# Side-chain changes in a minibinder against endoribonuclease YbeY

The target is endoribonuclease YbeY from the Terrabacteria group, possibly a single domain of the protein: MSMEIFNETKSDISSYEKLLKEVFAFNKESFSIILTTNKKIKDLNKSYRKVNKVTDVLSFNSDQEDYLGEVFIALKRAFRQAKAYRHSKKREVAFLAVHGYLHLKGYHHDTKEAEEEMLKKQEEILKKVNLKRGI

The starting design is a 90-residue minibinder: MKIRLPFGFTLEIKYKDKDTIEVTIIYNSKDKKRKVQTSGSDKDKDGVVPPFKGPNKLVFIVPADTSLDEIKKIALEAINKIVEYFVHDR

Folding the sequences together gives this model.
């Protein structure tokens, strides 16, 4: 009962589900990852942040005990970003998932120092599963 | 068994009998504002989730051989409909 993965897309996400379970094997805290569509995440972004644009990831902090919250990832947007950054699709999905997780843990990037700390932590997590190498 | 769902809900699963499973979806949020954050860098504004004002409990029955993945899918679809009808902006 630590990480739950949900699929709102029409795609088979079995390989990403396996990947994310490996990425977060260290984690003991409960949270949810929802792999979703560009339309759904745009709707969420508009409803809750008042920004009518697709984004790659949204994190919803929780007010429940023993539950960090939810991370929504726009799967097709992540694939486009992977291509643009010359990363593998798996690398990009894992990166966004870890990013959202760190937001749930209280990390932020509102200063350059905080951003560097957050990025360093992201790379530490991804390195343990051999995803730092730009593949 | 209990599984956390998006938007402050919990999924509870128990056998009703040998042939059926009772699935309960419960709203557990404490009516506190929840932050919504993104990866963006250009002075991103945090969002807020308003308190939910819909029903706090839904119960339904599925066959005992329904997989956990299918039950999770059904529950998520139900939650999306509930959130749309009761929390949707006007």
């Amino acid at each position: 009962m630590s990480m739950e993965i949900f699929n709102e897309t029409k795609s088979d996400i079995s390989s990403y589900e396996k990947l994310l379970k490996e990425v977060f094997a260290f984690n003991k805290e409960s949270f949810s990852i929802i792999l979703t569509t560009n339309k759904k995440i745009k709707d969420l972004n508009k409803s809750y942040r008042k920004v009518n644009k697709v984004t790659d990831v949204l994190s919803f902090n929780s007010d429940q005990e023993d539950y960090l919250g939810e991370v929504f990832i726009a799967l097709k947007r992540a694939f486009r970003q992977a291509k643009a950054y010359r990363h593998s699709k798996k690398r990009e999905v894992a990166f966004l998932a870890v990013h959202g997780y760190l937001h749930l843990k209280g990390y932020h990037h509102d200063t350059k120092e905080a951003e560097e700390e957050m990025l360093k932590k992201q790379e530490e997590i991804l390195k343990k599963v051999n995803l730092k190498r730009g593949i | 068994m209990k599984i956390r769902l998006p938007f402050g809900f919990t999924l509870e699963i128990k056998y009703k009998d040998k042939d059926t499973i009772e699935v309960t979806i419960i709203y557990n949020s404490k009516d506190k504002k929840r932050k919504v954050q993104t990866s963006g860098s250009d002075k991103d504004k945090d969002g807020v989730v308003p308190p939910f004002k819909g029903p706090n409990k839904l119960v339904f029955i599925v066959p005992a051989d329904t997989s956990l993945d299918e039950i999770k899918k059904i529950a998520l679809e139900a939650i999306n409909k509930i959130v749309e009808y009761f929390v949707h902006d006007r």

The site spans the target's strands (F6, I34, V57 to N61, E70, F72), a helix carrying L44 and Y48, the S62 to Y67 loop, and the region around H103. The binder meets it with its first and fourth strands, several loops and a helix. All structures and binding effects described here are computed predictions, not measurements.

Each round changes the parent, the best design up to that point, and is compared with it. Changed residues always belong to the binder.

## Round 1: K32→N, K45→E, P50→A

Together, K32→N, K45→E and P50→A leave a weaker predicted binder, and the parent is retained. All three positions lie in loops. K32 packs against the target's D63 and hydrogen-bonds to it through the backbone, whereas asparagine only grazes it. Glutamate at 45 loses the backbone hydrogen bond to the target's R49 and forms no salt bridge in exchange. Alanine gives up P50's faint contact with the target's Y48. Binder R4 and G8 gain hydrogen bonds to the target's Q64, but binder V48 loses its backbone bond to Y48. The cost cannot be assigned to one change.

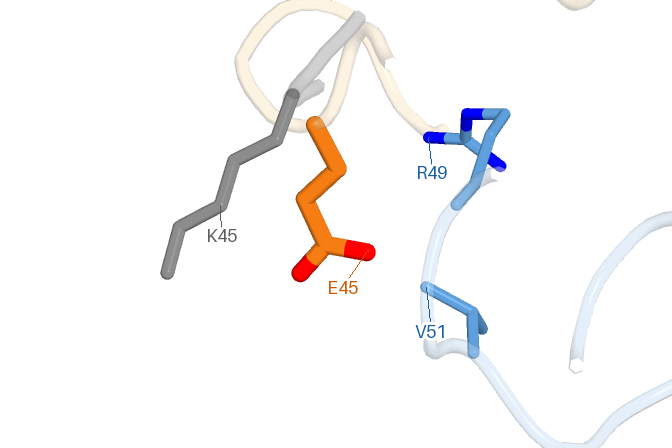
K45→E beside the target's R49 and V51, with the old side chain gray, the new one orange and target residues blue. In every panel, a dashed line is a polar contact in that particular model; only those that persist from model to model count as bonds in the text.

## Round 2: S29→L, K45→D, P50→Y

For the loop changes S29→L, K45→D and P50→Y, modelled binding gets worse, so none is kept. Leucine has no hydroxyl to continue S29's hydrogen bond to the target's D63 and rests against Q64 instead. Aspartate at 45, like glutamate, loses the backbone bond to the target's R49, and tyrosine at 50 finds no lasting contact. The lost polar bonds are a plausible cause, though the changes are not separated.

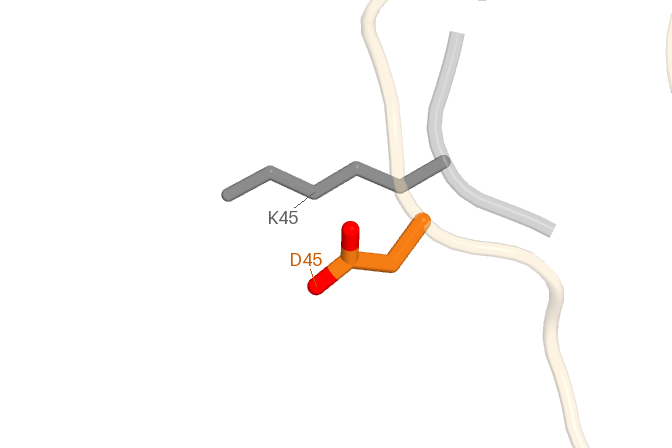
K45→D, with no target residue near enough to be drawn.

## Round 3: F9→E, K45→S

With F9→E and K45→S applied, binding is expected to be reduced, and the parent stands. F9, on the second strand, only brushes the target's Q64, and glutamate makes no steady contact. Serine at 45 also loses the bond to the target's R49. New polar contacts form with the target's Q64, D66 and Y67, but binder F7, S29 and V48 lose their holds on F60, D63 and Y48, respectively. Acidic and neutral replacements at 45 thus share a defect, suggesting that lysine supports the local backbone shape, although none is tested alone.

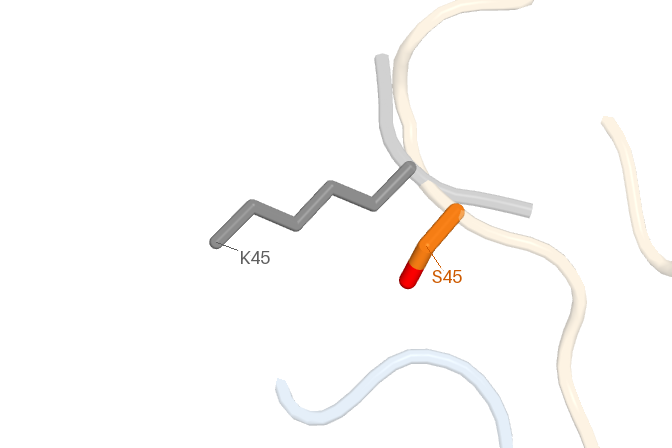
K45→S, with no target residue within drawing range.

## Round 4: T38→G, V48→T

Introducing T38→G and V48→T increases the predicted affinity, and this design becomes the parent. T38, just past the fourth strand, packs on the target's R49 and hydrogen-bonds to T55 and the V57 backbone. Glycine gives these up, keeping only the backbone bond to the target's H103. Threonine at loop position 48 preserves the backbone bond to the target's Y48, and binder F7 now packs on that tyrosine too. Glycine's flexibility may let the binder settle more closely, but neither change can be credited individually.

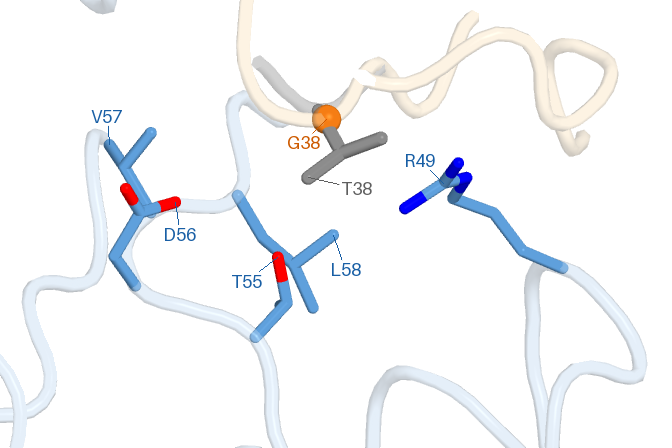
T38→G with the target's R49, T55, D56, V57 and L58.

## Round 5: S39→G

S39→G leaves an about equally good binder in the prediction and is not carried forward. In the current parent, this loop serine makes only marginal contacts around the target's D56. Glycine forms backbone hydrogen bonds with the target's V57 and H109, while binder D42 bonds to T55 and binder D44 engages R49 and K53. The added bonds bring no net benefit, perhaps because a second consecutive glycine makes the loop more costly to order.

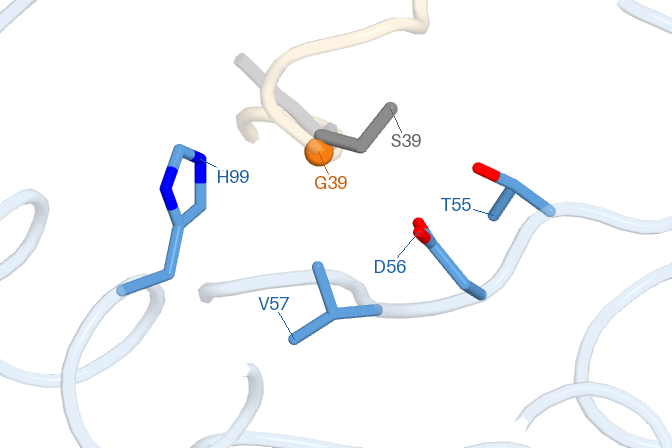
S39→G with the target's T55, D56, V57 and H99.

## Round 6: S29→P

When it comes to S29→P, computed binding gets worse, and serine stays. Proline cannot donate the hydrogen bond to the target's D63 and makes no stable contact, though binder Y27 picks up a bond to D63. Farther away, binder P6 shifts from the target's F72 to F6, and binder F7 leaves L44 and Y48. Proline's restricted backbone may shift the binder enough to disturb this hydrophobic packing.

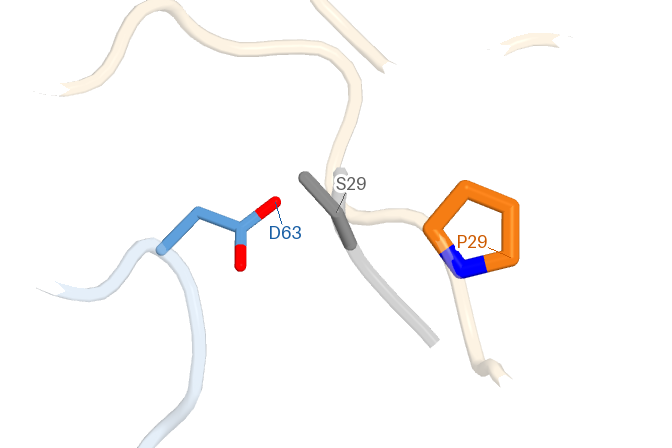
S29→P beside the target's D63.

## Round 7: V36→A, P50→N

With V36→A and P50→N applied, predicted binding is greatly reduced, and both are discarded. In the parent, V36 on the fourth strand packs against the target's Y48, R49 and F60, and P50 also rests on Y48. The variant cannot be placed on the target with confidence, so its contacts are unknown. A smaller side chain at 36 and a polar one at 50 probably remove nonpolar cover from the same aromatic patch, but their shares are unresolved.

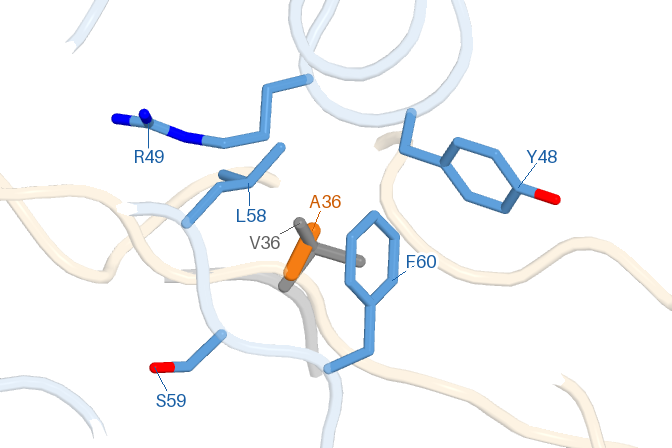
V36→A with the target's Y48, R49, L58, S59 and F60.

## Round 8: R4→K

Introducing R4→K leaves the modelled affinity essentially unchanged, and the parent is kept. On the first strand, lysine packs on the target's Y67 as arginine does and adds a hydrogen bond to Q64, while binder V87 loses its packing on the target's Y48. Both side chains are long and positively charged, which probably makes them interchangeable here.

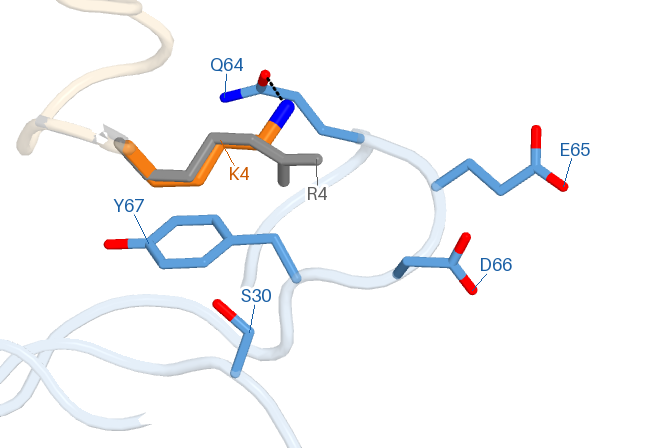
R4→K with the target's S30, Q64, E65, D66 and Y67.

## Round 9: R4→Y

R4→Y yields a stronger predicted binder, which becomes the parent. Where arginine packs only on the target's Y67, tyrosine also packs on S30 and Q64 and hydrogen-bonds to the E65 backbone. Elsewhere, binder D44 gains a backbone bond to the target's R49, while binder D69 comes near the like-charged E17 of the target. A broad ring with a polar tip appears to fit against this loop better than either flexible, basic side chain.

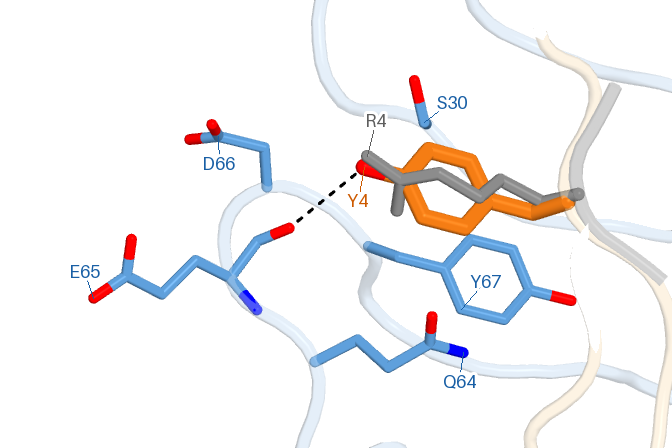
R4→Y with the target's S30, Q64, E65, D66 and Y67.

## Round 10: R34→Q, D44→G, T48→I

For the loop changes R34→Q, D44→G and T48→I, modelled binding gets better, and all three pass into the new parent. Glutamine packs on the target's N61, S62 and D63 just as arginine does. Glycine at 44 keeps the backbone bond to the target's R49 but gives up packing on V51 and a salt bridge with K53. Isoleucine at 48 loses the backbone bond to the target's Y48.

The gains lie elsewhere: binder D42 now hydrogen-bonds to the target's N45 and packs on V51, and the like-charge approach to the target's E17 disappears, although binder K72 and H88 lose hydrogen bonds. Glycine may let the loop reposition D42, but the contacts do not single out a cause.

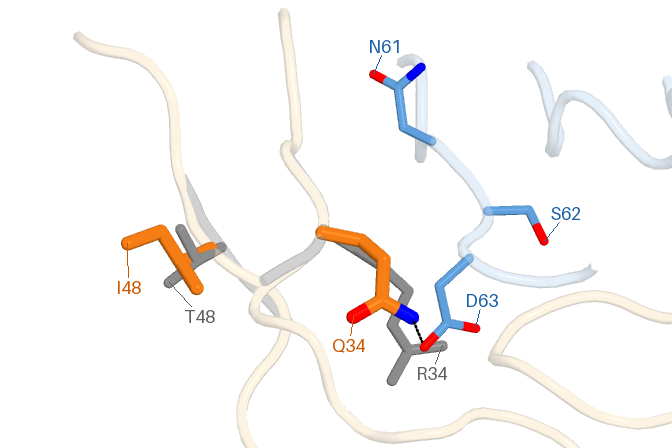
R34→Q and T48→I, with the target's N61, S62 and D63.

## Round 11: K2→M

With K2→M applied, binding is expected to be maintained, and the parent continues. K2, on the first strand, scarcely reaches the target's M1, and methionine has no persistent contact. The position seems too peripheral for its charge to matter.

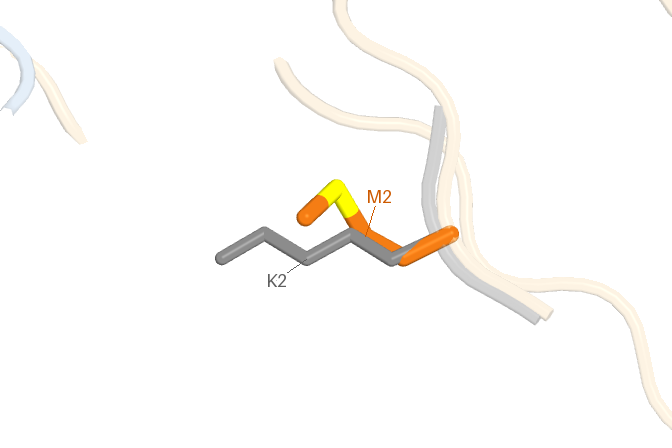
K2→M, with no target residue close enough to appear.

## Round 12: S41→K

Introducing S41→K decreases the predicted affinity, so serine is retained. This loop serine hydrogen-bonds to the target's T55 and D56. Lysine forms a salt bridge with D56 and reaches the target's Y85, but the T55 bond is lost, as is binder D42's packing on the target's V51. A short hydroxyl side chain probably holds the loop closer than a long one does, even with a complementary charge.

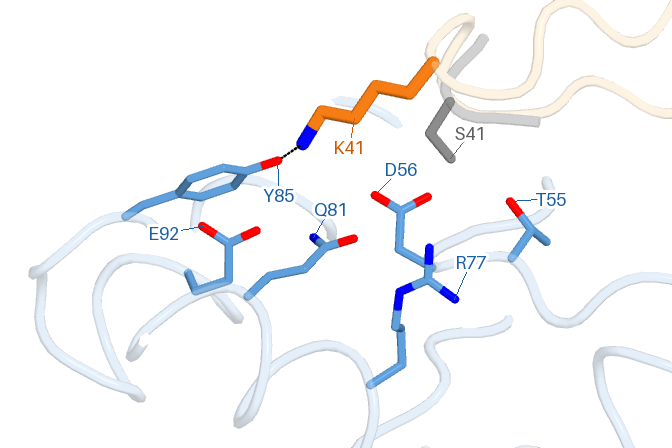
S41→K with the target's T55, D56, R77, Q81, Y85 and E92.

## Round 13: Y4→N

Y4→N leaves a much weaker predicted binder and is dropped. In the current parent, tyrosine packs on the target's M1, Q64 and Y67, while asparagine reaches only Y67. Binder F7 also comes off the target's L44 and Y48, and binder S29 loses its bond to D63, despite new hydrogen bonds from binder Q34 and K72. Taken with the arginine and lysine results, this suggests that position 4 needs a large side chain, preferably aromatic, to seat the first strand.

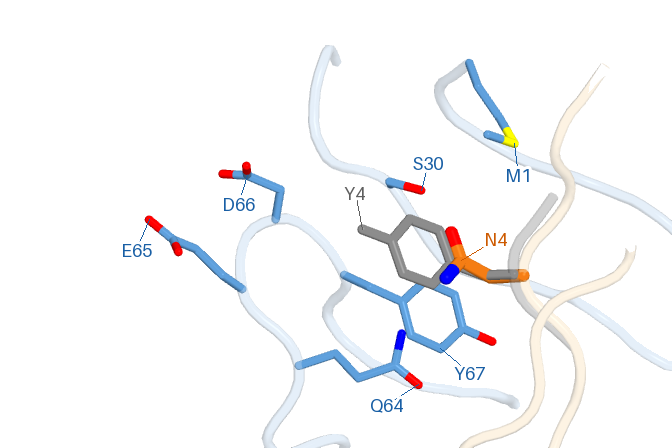
Y4→N with the target's M1, S30, Q64, E65, D66 and Y67.

## Round 14: V49→H, H88→S

With the pair V49→H and H88→S, computed binding gets worse, and the parent is unchanged. V49, in a loop, packs on the target's Y48 and F60, but the more polar histidine keeps only Y48. Near the C-terminus, H88 packs on and hydrogen-bonds to the target's S47, which serine hardly reaches. Either loss could outweigh the new hydrogen bonds from binder Q37 and I48 to the target's N61 and Y48.

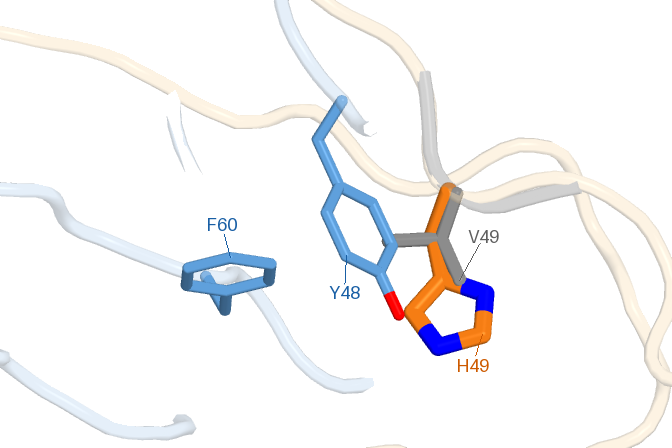
V49→H with the target's Y48 and F60.

## Round 15: P6→I, H88→G

With P6→I and H88→G applied, predicted binding is sharply reduced, and neither is kept. P6, on the first strand, packs on the target's I34, E70 and F72. Isoleucine loses I34, and neighbouring binder F7 loses L44, F72 and its backbone bond to E70. Glycine at 88 abandons the target's S47. Binder Y4 and Q34 gain hydrogen bonds, evidently too little to compensate. Proline may fix the backbone shape that presents F7, though the change at 88 could also contribute.

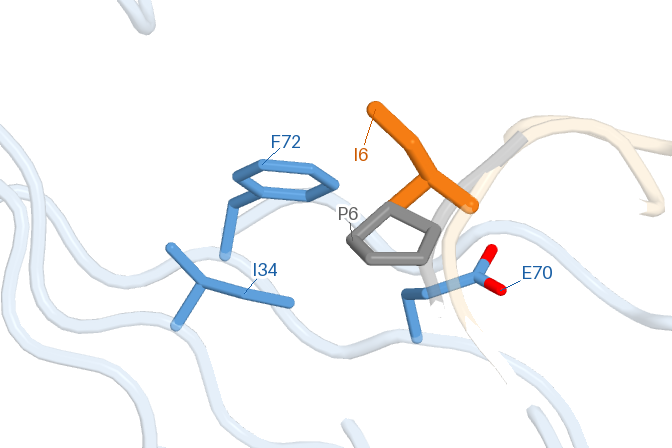
P6→I with the target's I34, E70 and F72.

## Round 16: D31→M

Introducing D31→M leaves the computed affinity about where it was, and the parent is retained. Methionine trades this loop residue's backbone bond to the target's D63 for packing on S62 and Q64. Binder S29 and K30 also lose their D63 bonds and binder F7 leaves the target's Y48, while binder Q34 and I48 gain hydrogen bonds. The exchanges appear to balance, so the D63 bonds may be replaceable.

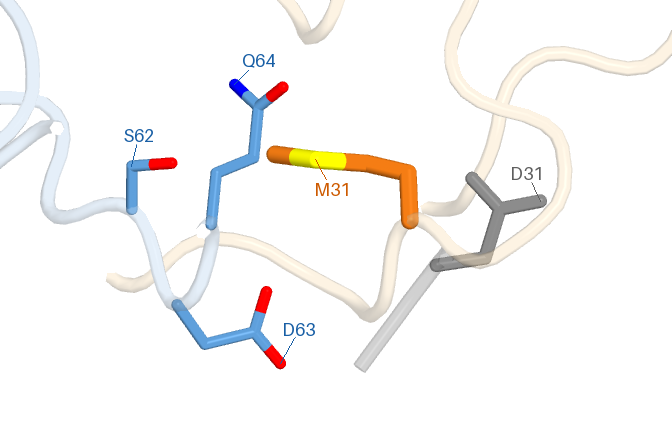
D31→M with the target's S62, D63 and Q64, the old binder being overlaid on the new pose.

## Final design and target preferences

The best design overall comes from round 10: MKIYLPFGFTLEIKYKDKDTIEVTIIYNSKDKKQKVQGSGSDKGKDGIVPPFKGPNKLVFIVPADTSLDEIKKIALEAINKIVEYFVHDR

It differs from the start by R4→Y, R34→Q, T38→G, D44→G and V48→I. It is predicted to bind far better than the starting design, with a confidently modelled interface.

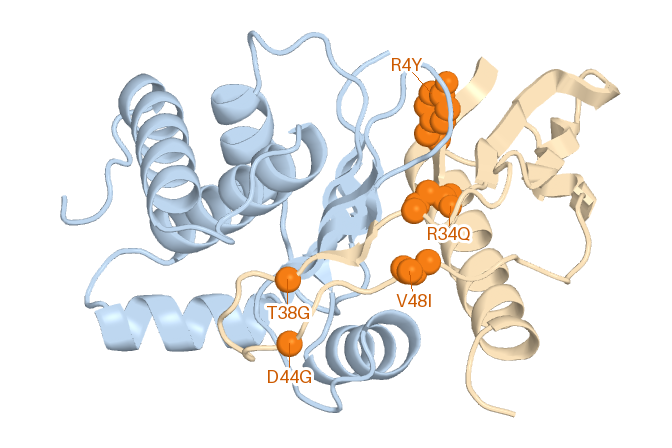
The final complex, with the target pale blue, the binder pale orange and side chains that differ from the start as orange spheres.

The predictions favor nonpolar cover of the target's L44, Y48, F60 and F72, supplied by binder P6, F7, V36, V49 and P50. Tyrosine is the preferred residue among those tried at binder position 4, against the target's Q64 and Y67. Binder K35 and Q37 pair by backbone with the target's N61 and S59, and binder K72, L76 and N80 contact the target's E4, F6 and E8 throughout this face of the final model, though none of these is varied.

Around this core, the predictions favor serine at binder positions 29 and 41, facing the target's D63 and its T55 and D56. Glycines at 38 and 44 and the retention of K45 and H88 are supported only by combined changes. Binder positions 2, 31 and 39 tolerate the replacements tried.

The predictions disfavor a short polar residue at binder position 4, proline at 29, lysine at 41, and combinations that replace P6, V36 or V49. An added hydrogen bond or salt bridge is not expected to help when it comes at the expense of existing packing.